Changing a nanobody against an HD domain-containing protein, one residue at a time

The target is an HD domain-containing protein from Desulfotruncus; the sequence shown may be one domain of it.

Target sequence: MICTLLKENYLDKHQNNVAFYAGQMGKIICQGMVDIVIEAALMHDVGKTEIDNKIIFRPGPLDEAEWEVMRLHPLLGASMIMRRVVKISSSKKCKPSTIALAVLHHHERWDGTGYPDGLAGDDIPLIARIIAVADAFDAMTTDRPYRKALSKEDAVKEIISCSGTQFDPNVAEVFTNNKFVLSTV

Starting nanobody: EVQLVESGGGLVQPGGSLRLSCAASGRITDFSIMGWFRQAPGKGRELVASIRKGTRTTYYPDSVEGRFTISRDNAKRMVYLQMNSLRAEDTAVYYCAAGDVGDDDGEFPYWGQGTQVTVSS

Folding the sequences together gives this model.
């Protein structure tokens, strides 16, 4: 329980940041669904609560076996949502499967080389494509044990360089061309 | 499948230089970050250099700053590590590693098999 609490505190901060950026993109890309985008982003890493803390809190790089386990978190999270282990407040606005599929596919790559299913292009749920950009931006702009956070400007340049490969180019364009991410309030 | 293949390791005298190369091939070769790690006997893997695709921004820990230089050739899918002023404590297996932009779970899911660098005293 204590290890679960520490893991939940880490996940809460990251997921809140991702939900903020994803929500801002959702206001432009998919109005009417913004609450659903935010909730999916808040839950996107919930599957990590079912991964061994030795992997989640490893002080160095993951090895190959640890990566195989880490790659399960989108499936574990989607499963938790569909089994109703975690509650969703948007149930009247959409099916739980809409949020679960966004969570399941948030590590797919636009070019089809991601996981778990290798979906490409428009086969990837739109909400998952939005989360992917927001997730990467938060990760780059947050300090890590082995490197300092990038500036927001440098993180935007990295996202641009991966438009059309890692990221949906339209979603990446919305993120990078709208100054709300780089500006204060 | 993704492959990272290192070359250029070997035996060198203290004060000498080596240049390591890493070729990326396979299904994914457009990595947002590439880097070099080393592992001395009985120690964990240590990041010694990384370079980003977009900004070309580099990172070096203090232990190698000013002696090691990472570079990448995106068109050839290569990354290089120039190691100068080598010391006995630089003896290690050196690994090429690569990954995606801003992966919260770790930036280096892909690894080469490693190449031995030995600096004789």
């Amino acid at each position: 329980m204590i290890c679960t609490l520490l893991k939940e505190n880490y996940l809460d901060k990251h997921q809140n940041n991702v939900a903020f950026y994803a929500g801002q993109m959702g206001k432009i890309i998919c109005q009417g669904m913004v609450d659903i985008v935010i909730e999916a982003a808040l839950m996107h890493d919930v599957g990590k609560t079912e991964i061994d803390n030795k992997i989640i809190f490893r002080p160095g790089p993951l090895d190959e076996a640890e990566w195989e386990v880490m790659r399960l978190h989108p499936l574990l999270g989607a499963s938790m949502i569909m089994r109703r282990v975690v509650k969703i407040s948007s149930s009247k606005k959409c099916k739980p499967s809409t949020i679960a599929l966004a969570v399941l596919h948030h590590h797919e790559r636009w070019d089809g080389t991601g996981y778990p299913d290798g979906l490409a292009g428009d086969d990837i749920p739109l909400i998952a494509r939005i989360i992917a950009v927001a997730d990467a931006f938060d990760a780059m702009t947050t300090d890590r044990p082995y490197r300092k956070a990038l500036s927001k400007e440098d993180a935007v340049k990295e996202i641009i360089s991966c438009s059309g490969t890692q990221f949906d180019p339209n979603v990446a364009e919305v993120f990078t061309n709208n100054k709300f991410v780089l500006s204060t309030v | 499948e993704v492959q990272l293949v290192e070359s250029g390791g070997g035996l060198v005298q203290p004060g000498g230089s080596l240049r390591l190369s890493c070729a990326a091939s396979g299904r994914i070769t457009d990595f947002s970050i590439m880097g070099w790690f080393r592992q001395a006997p009985g120690k964990g893997r240590e990041l010694v250099a990384s370079i980003r695709k977009g900004t070309r921004t580099t990172y070096y820990p203090d232990s190698v700053e000013g002696r090691f230089t990472i570079s990448r050739d995106n068109a050839k899918r290569m990354v290089y590590l120039q190691m100068n002023s080598l010391r006995a404590e630089d003896t290690a297996v050196y690994y090429c590693a690569a990954g995606d932009v801003g992966d919260d779970d770790g930036e280096f899911p892909y690894w080469g098999q490693g190449t031995q660098v030995t600096v004789s005293s």

Every structure and every binding outcome described here was computed, and none of it was measured in the lab.

The first variant was D105G, in the nanobody's third CDR loop (CDR3), with residues counted sequentially along each chain. Predicted binding was essentially unchanged, so the parent sequence kept Asp105. In the parent, Asp105 formed a salt bridge with the target's Lys48 and lay against Trp67 and Met70. Glycine has no side chain to do either, and only grazed the target around Pro61, Leu62 and Trp67. Nearby, Val101 lost its contacts with Glu158 and Cys162, and Asp104 lost a hydrogen bond to Tyr10. A salt bridge at a watery surface often adds little net binding, which may be why its loss cost nothing visible.

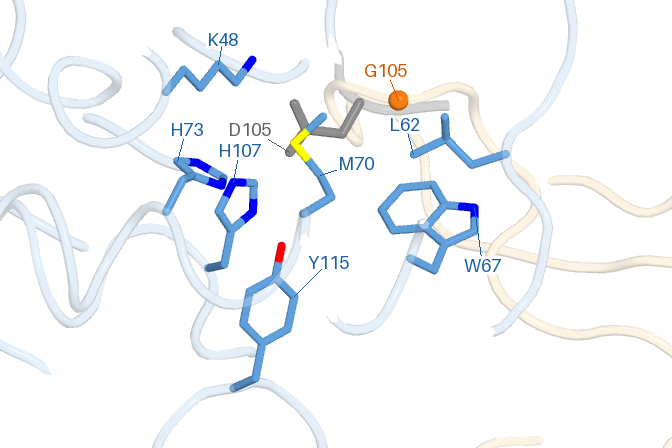
Close-up of D105G, with the old side chain in gray, the new one in orange and target residues in blue, among them Lys48, Trp67 and Met70. Each close-up shows one of several predicted models, with close polar atoms joined by dashes; the discussion ignores those that don't recur across predictions.

Next came F108Y, also in CDR3. It was predicted to be neutral, and Phe108 stayed. The phenylalanine had only brushed the target's Trp67, and the tyrosine did the same. The two side chains differ by a single hydroxyl group, and that group found no partner on the target, so a flat result is about what the contacts would suggest.

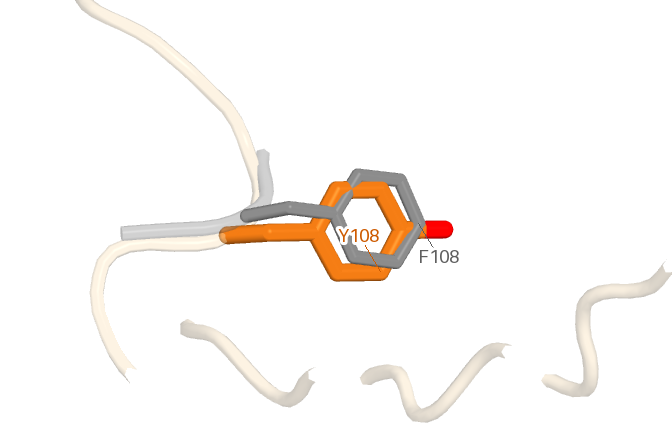
Close-up of F108Y; no target residue is close enough to be drawn.

V101L made a hydrophobic CDR3 side chain slightly larger. The variant ranked level with the parent sequence, which was kept. Val101 sat against Met140, Glu158, Cys162 and Phe167 of the target, while its backbone hydrogen-bonded to Gln166. Leu101 kept every one of those contacts. Two neighbors did shift: Asp104 lost its hydrogen bond to Tyr10, and Asp105 its contact with Trp67. The extra carbon probably offered little because the same greasy surface was already covered.

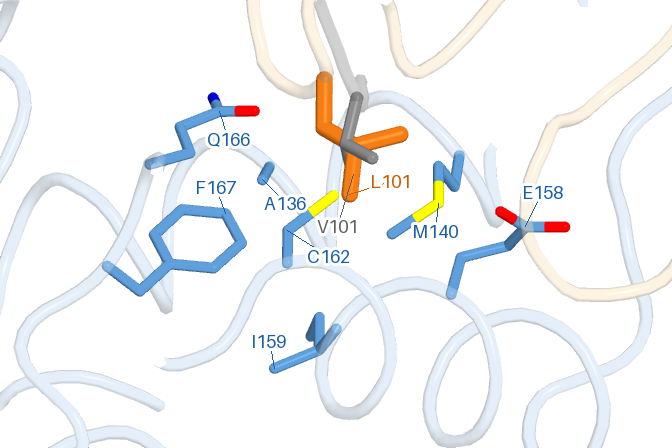
Close-up of V101L, with target residues including Met140, Glu158, Cys162, Gln166 and Phe167.

D104M replaced a charged CDR3 residue with a flexible hydrophobic one. Predicted binding did not move in either direction, and Asp104 was retained. The aspartate had hydrogen-bonded to Tyr10, touched His14 and formed salt bridges with Lys48 and Arg144, but it also sat close to the target's Asp45, a like charge. Met104 gave up the charge pairs and rested instead on Tyr10, His14 and Ala139, with a backbone hydrogen bond to Arg144. The new hydrophobic contact may have roughly paid for the lost electrostatics.

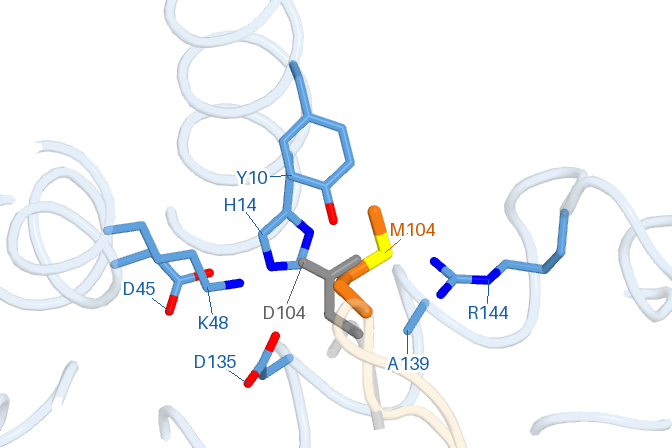
Close-up of D104M, with target residues including Tyr10, His14, Asp45, Lys48, Ala139 and Arg144.

G106Y put a large aromatic side chain where CDR3 had none. This change, too, was predicted to be neutral, and Gly106 remained. The glycine had merely skimmed Trp67 and Tyr146. Tyr106 reached the target's Arg58, Pro61 and Leu62 and hydrogen-bonded to the backbone of Arg58. Leu47 and Tyr59 of the nanobody also gained contact with Tyr146. Against that, Asp104 lost its hydrogen bond to Tyr10 and its salt bridge with Arg144. The gains and losses may have canceled, though the contacts alone cannot prove it.

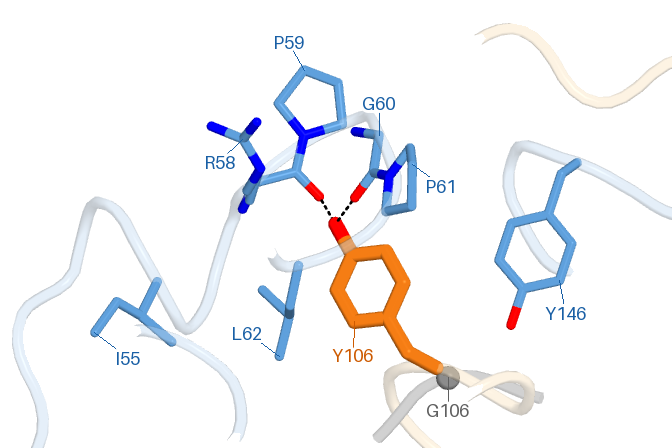
Close-up of G106Y, with target residues including Arg58, Pro61, Leu62 and Tyr146.

I28R changed a hydrophobic residue in the first CDR loop (CDR1) to a long, positively charged one. Predicted binding was improved, and Arg28 was carried forward into the parent sequence. Ile28 had touched only the target's Thr113. Arg28 kept that contact and extended over Arg109 as well, while Ser32 gained a hydrogen bond to Gln166. Arg28 and Arg109 carry the same charge, so attraction between them cannot be the explanation. The likelier benefit is the greater reach of the longer side chain.

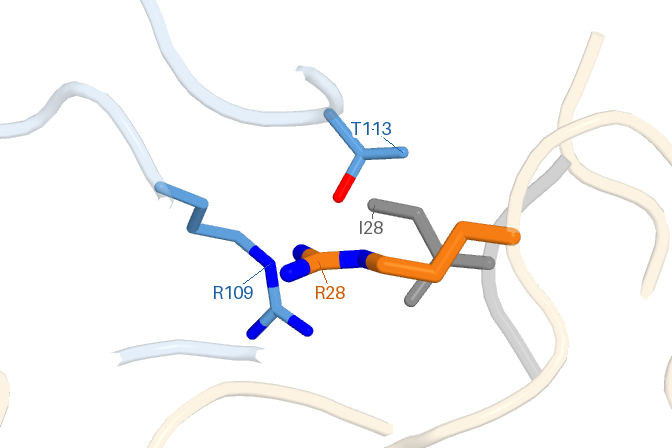
Close-up of I28R, with the target residues Arg109 and Thr113.

R52Y, in the second CDR loop (CDR2), was made on the parent that now carried Arg28. This variant ranked higher than its parent, so Tyr52 was carried forward too. Arg52 had leaned on Leu150 and Glu158 of the target, and in the starting design it also sat near Arg147, a like charge. Tyr52 kept the first two contacts, added Met140 and Arg147, and hydrogen-bonded to Arg147. Elsewhere there was some trading: Asp105 swapped its salt bridge with Lys48 for one with Arg144, and Ser32 lost its hydrogen bond to Gln166. Removing a positive charge from beside Arg147 is a plausible reason for the gain.

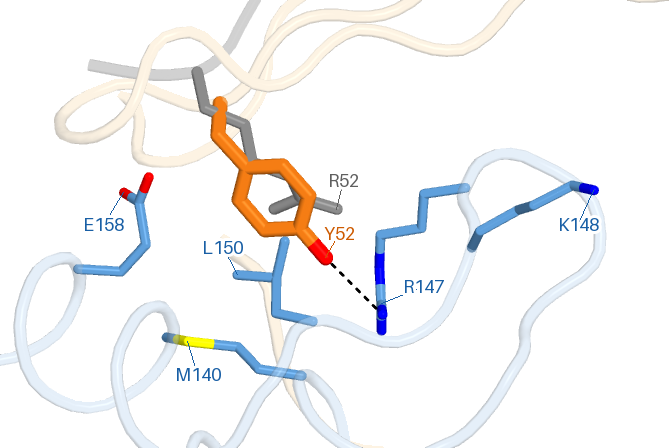
Close-up of R52Y, with target residues Met140, Arg147, Lys148, Leu150 and Glu158.

G102Y returned to CDR3, now with both Arg28 and Tyr52 in the parent sequence. It was predicted to leave binding unchanged, and Gly102 stayed. The glycine had lightly touched Asp135, Ala136, Ala139, Arg144 and Arg147. Tyr102 lay against His107 and hydrogen-bonded to Gln166. That same glutamine, however, lost its hydrogen bond with the backbone of Val101, and Asp105 lost its salt bridge with Arg144. One partner for Gln166 seems to have replaced another, which would fit a neutral result.

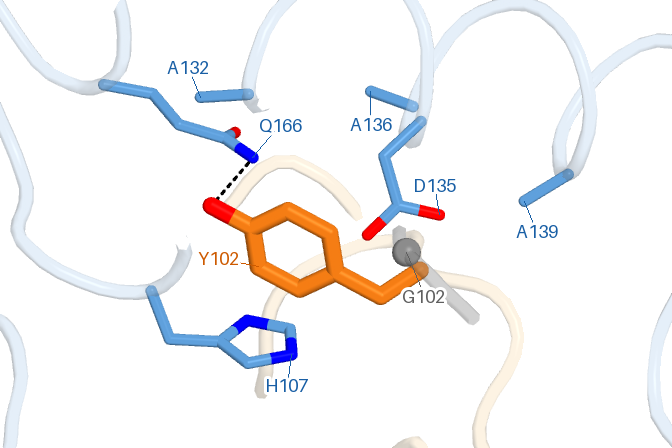
Close-up of G102Y, with target residues including His107, Asp135, Ala136, Ala139 and Gln166.

G54R placed a long, positively charged side chain in CDR2. Predicted binding was reduced, and the parent sequence kept Gly54. Both residues made a backbone hydrogen bond to the target's Glu158. Arg54 added contacts with Lys157 and Ser161, so on a simple tally it touched more of the target. But it set a positive charge against the positive Lys157, which may be part of the cost. In CDR1, Asp30 also lost its salt bridge with Arg109 and its contact with Thr165.

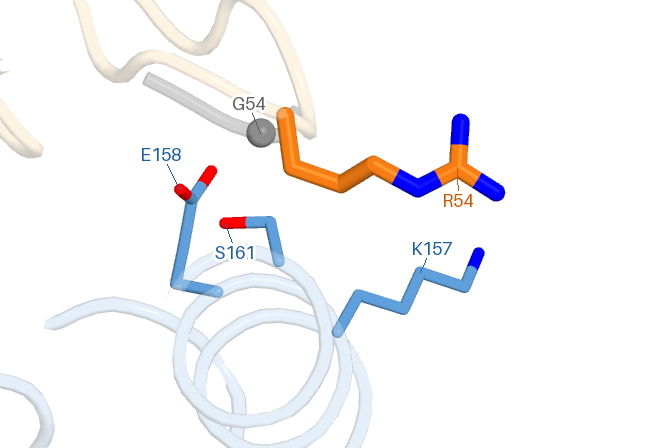
Close-up of G54R, with target residues Lys157, Glu158 and Ser161.

Y52T revisited position 52 with a much smaller polar side chain. The variant scored about level with the parent sequence, and Tyr52 was kept. Tyr52 had covered Met140, Arg147, Leu150 and Glu158 and hydrogen-bonded to Arg147. Thr52 touched only Glu158, with a hydrogen bond to it. Asp103 and Asp104 gained backbone hydrogen bonds to Arg144, while Arg27, Thr55 and Tyr59 each lost a contact. Like tyrosine, threonine puts no positive charge near Arg147, so the absence of arginine may matter more here than the aromatic ring.

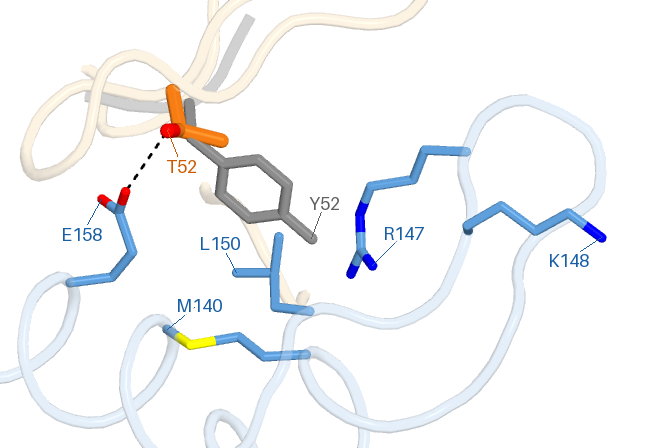
Close-up of Y52T, with target residues Met140, Arg147, Lys148, Leu150 and Glu158.

T55Y swapped a small polar CDR2 residue for a bulky aromatic one. It was predicted to be strongly deleterious, ranking far below the parent sequence, which kept Thr55. The threonine had nestled against Asp154, Lys157 and Glu158, with hydrogen bonds to Glu158 from both its backbone and its side chain. Tyr55 held on to Lys157 alone. Losses spread to neighbors as well: Lys53 lost its hydrogen bond to the backbone of Ser161, Thr57 its contact with Leu150, and Asp30 its hydrogen bond to Thr165. The larger side chain probably could not fit where threonine had.

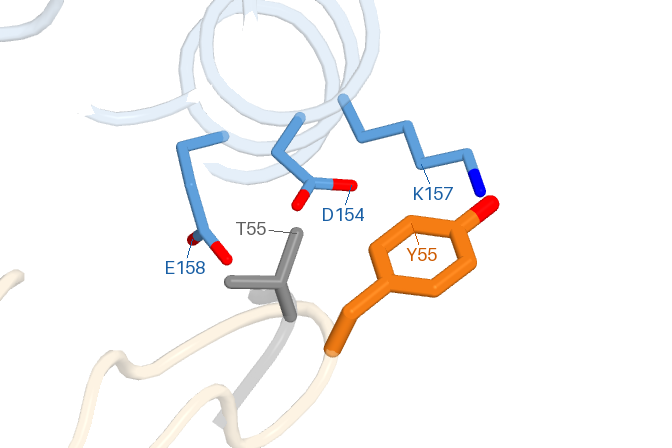
Close-up of T55Y, with target residues Asp154, Lys157 and Glu158.

D104G removed the side chain at a CDR3 position already tried as methionine. Predicted binding was again about the same, and Asp104 stayed. In the current parent, Asp104 hydrogen-bonded to the target's His107 and Tyr115. Gly104 only grazed Lys48, His107 and Arg144. Asp105 picked up a hydrogen bond to Tyr10 and Val101 a contact with Ala136, which may have made up for part of the loss.

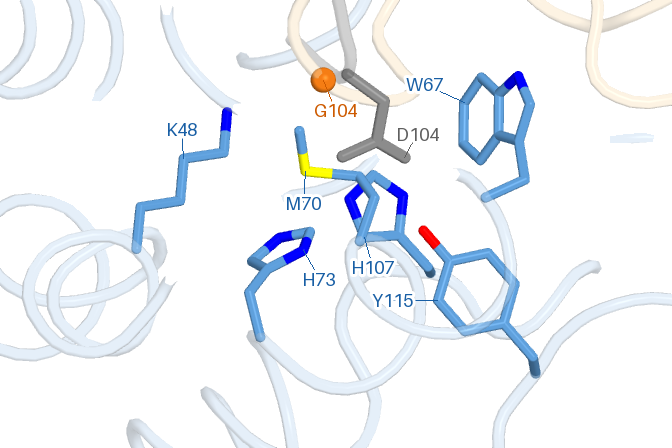
Close-up of D104G, with target residues including Lys48, His107 and Tyr115.

Y59R exchanged an aromatic CDR2 residue for a charged one. The change was predicted to be neutral, and Tyr59 was retained. Tyr59 had lain across Tyr146, Arg147 and Lys148. Arg59 kept its contact with Arg147 and hydrogen-bonded to the backbone of Pro145 and Tyr146. New hydrogen bonds may have offset the lost aromatic surface and the added positive charge in an already positive area.

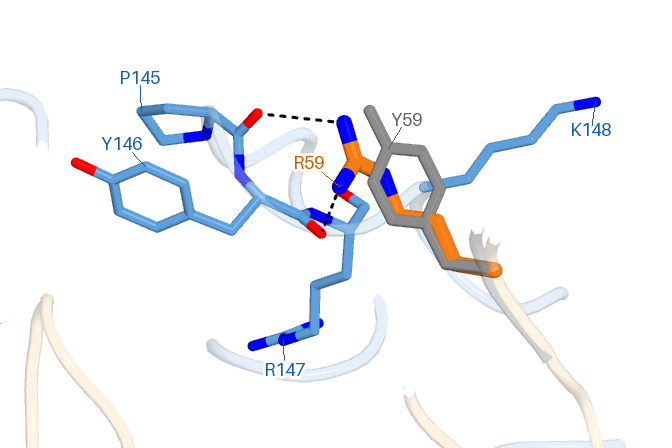
Close-up of Y59R, with target residues Pro145, Tyr146, Arg147 and Lys148.

P109E gave the end of CDR3 a negative charge. It ranked on a par with the parent sequence, where Pro109 remained. The proline had rested on Trp67. Glu109 kept that contact and formed a salt bridge with the target's Arg71. At the same time, Asp105 moved its salt bridge from Arg144 back to Lys48, and Glu107 lost some contact with Arg147. As with Asp105, an exposed salt bridge probably brought little net gain.

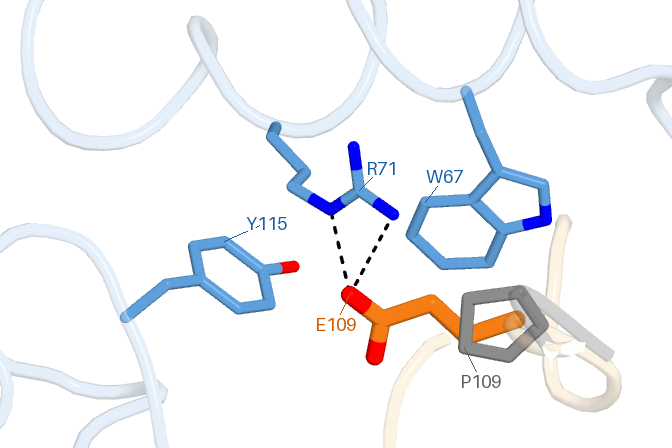
Close-up of P109E, with target residues Trp67, Arg71 and Tyr115.

D104N kept the shape of Asp104 but removed its charge. Predicted binding was unchanged once more, and the aspartate stayed in place. The hydrogen bonds to His107 and Tyr115 gave way to others with Tyr10 and Arg144, plus contact with Tyr10. Glu107 lost its contact with Arg147. One set of polar contacts replaced another, which is consistent with the flat outcome.

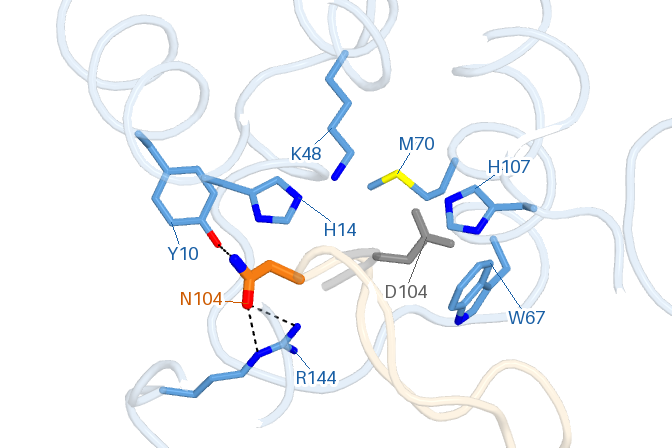
Close-up of D104N, with target residues including Tyr10, His14, Lys48, His107 and Arg144.

R28E reversed the charge at position 28 in CDR1. Predicted binding was reduced, and Arg28 was kept. Arg28 had covered Arg109 and Thr113, whereas Glu28 made no lasting contact with the target, even though its charge is opposite to that of Arg109. Asp30 also lost its salt bridge with Arg109 and its hydrogen bond to Thr165, while Thr29 gained a hydrogen bond to Arg109. The lost coverage is the simplest explanation.

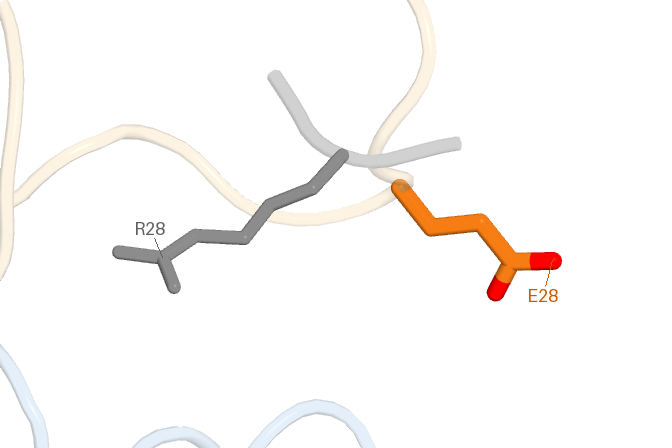
Close-up of R28E, with the old binder laid onto the new pose; no target residue is close enough to be drawn.

G102V tried a mid-sized hydrophobic side chain at a CDR3 position already tested with tyrosine. It was predicted to be neutral, so Gly102 stayed. Val102 settled against His107, Asp135 and Ala136, firmer contact than glycine had made. But the backbone of Val101 again lost its hydrogen bond to Gln166, and that loss may have canceled the gain.

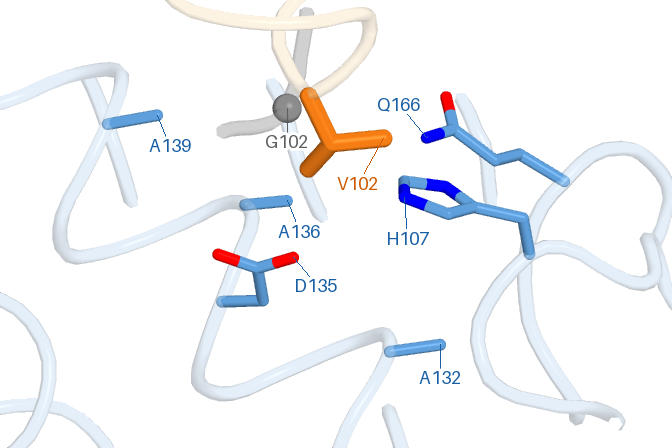
Close-up of G102V, with target residues including His107, Asp135, Ala136 and Gln166.

The best design overall was therefore the starting nanobody with I28R + R52Y, which was predicted to bind far better than the start.

Final nanobody: EVQLVESGGGLVQPGGSLRLSCAASGRRTDFSIMGWFRQAPGKGRELVASIYKGTRTTYYPDSVEGRFTISRDNAKRMVYLQMNSLRAEDTAVYYCAAGDVGDDDGEFPYWGQGTQVTVSS

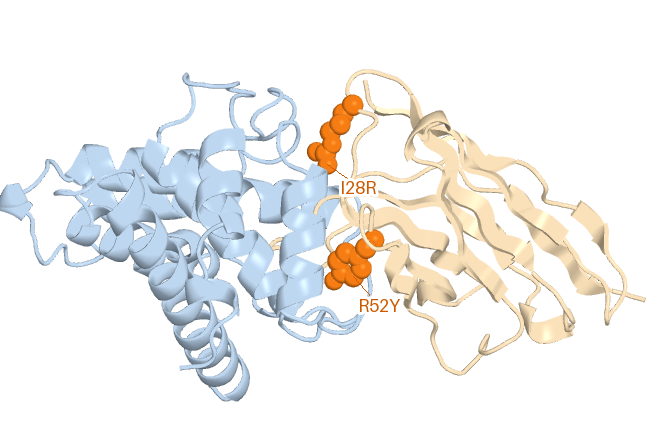
The whole final complex, with the target in pale blue, the binder in pale orange and the side chains that differ from the start as orange spheres.

What does this target want from a binder? The predictions point most clearly to CDR1 and CDR2. At position 28 they favor a long side chain that covers Arg109 and Thr113: arginine ranked above both isoleucine and glutamate. At position 52 they favor an uncharged residue near Arg147; tyrosine ranked above arginine, and threonine did about as well as tyrosine. Position 55 needs something small and polar beside Asp154, Lys157 and Glu158, and a bulky aromatic there is the change to avoid most. Position 54 is best left as glycine, since arginine, set against Lys157, was predicted to hurt.

CDR3 was far more forgiving. Single changes at 101, 102, 104, 105, 106, 108 and 109 were all predicted to be neutral, even when they broke salt bridges or added aromatic surface, and so was the one change at Tyr59 in CDR2. That does not show the loop is dispensable, because the changes were never combined. Several contacts in the final model were also never tested by a change: Asp30 and Asp100 with Arg109, Asp103 with Lys48, and Glu107 with Arg147. Their acidic side chains suit those positive target residues, so keeping them is sensible, but how much each contributes is unknown. The broader lesson is that counting contacts was a poor guide here: Arg54 gained contacts and ranked lower, while Thr52 lost several and held level.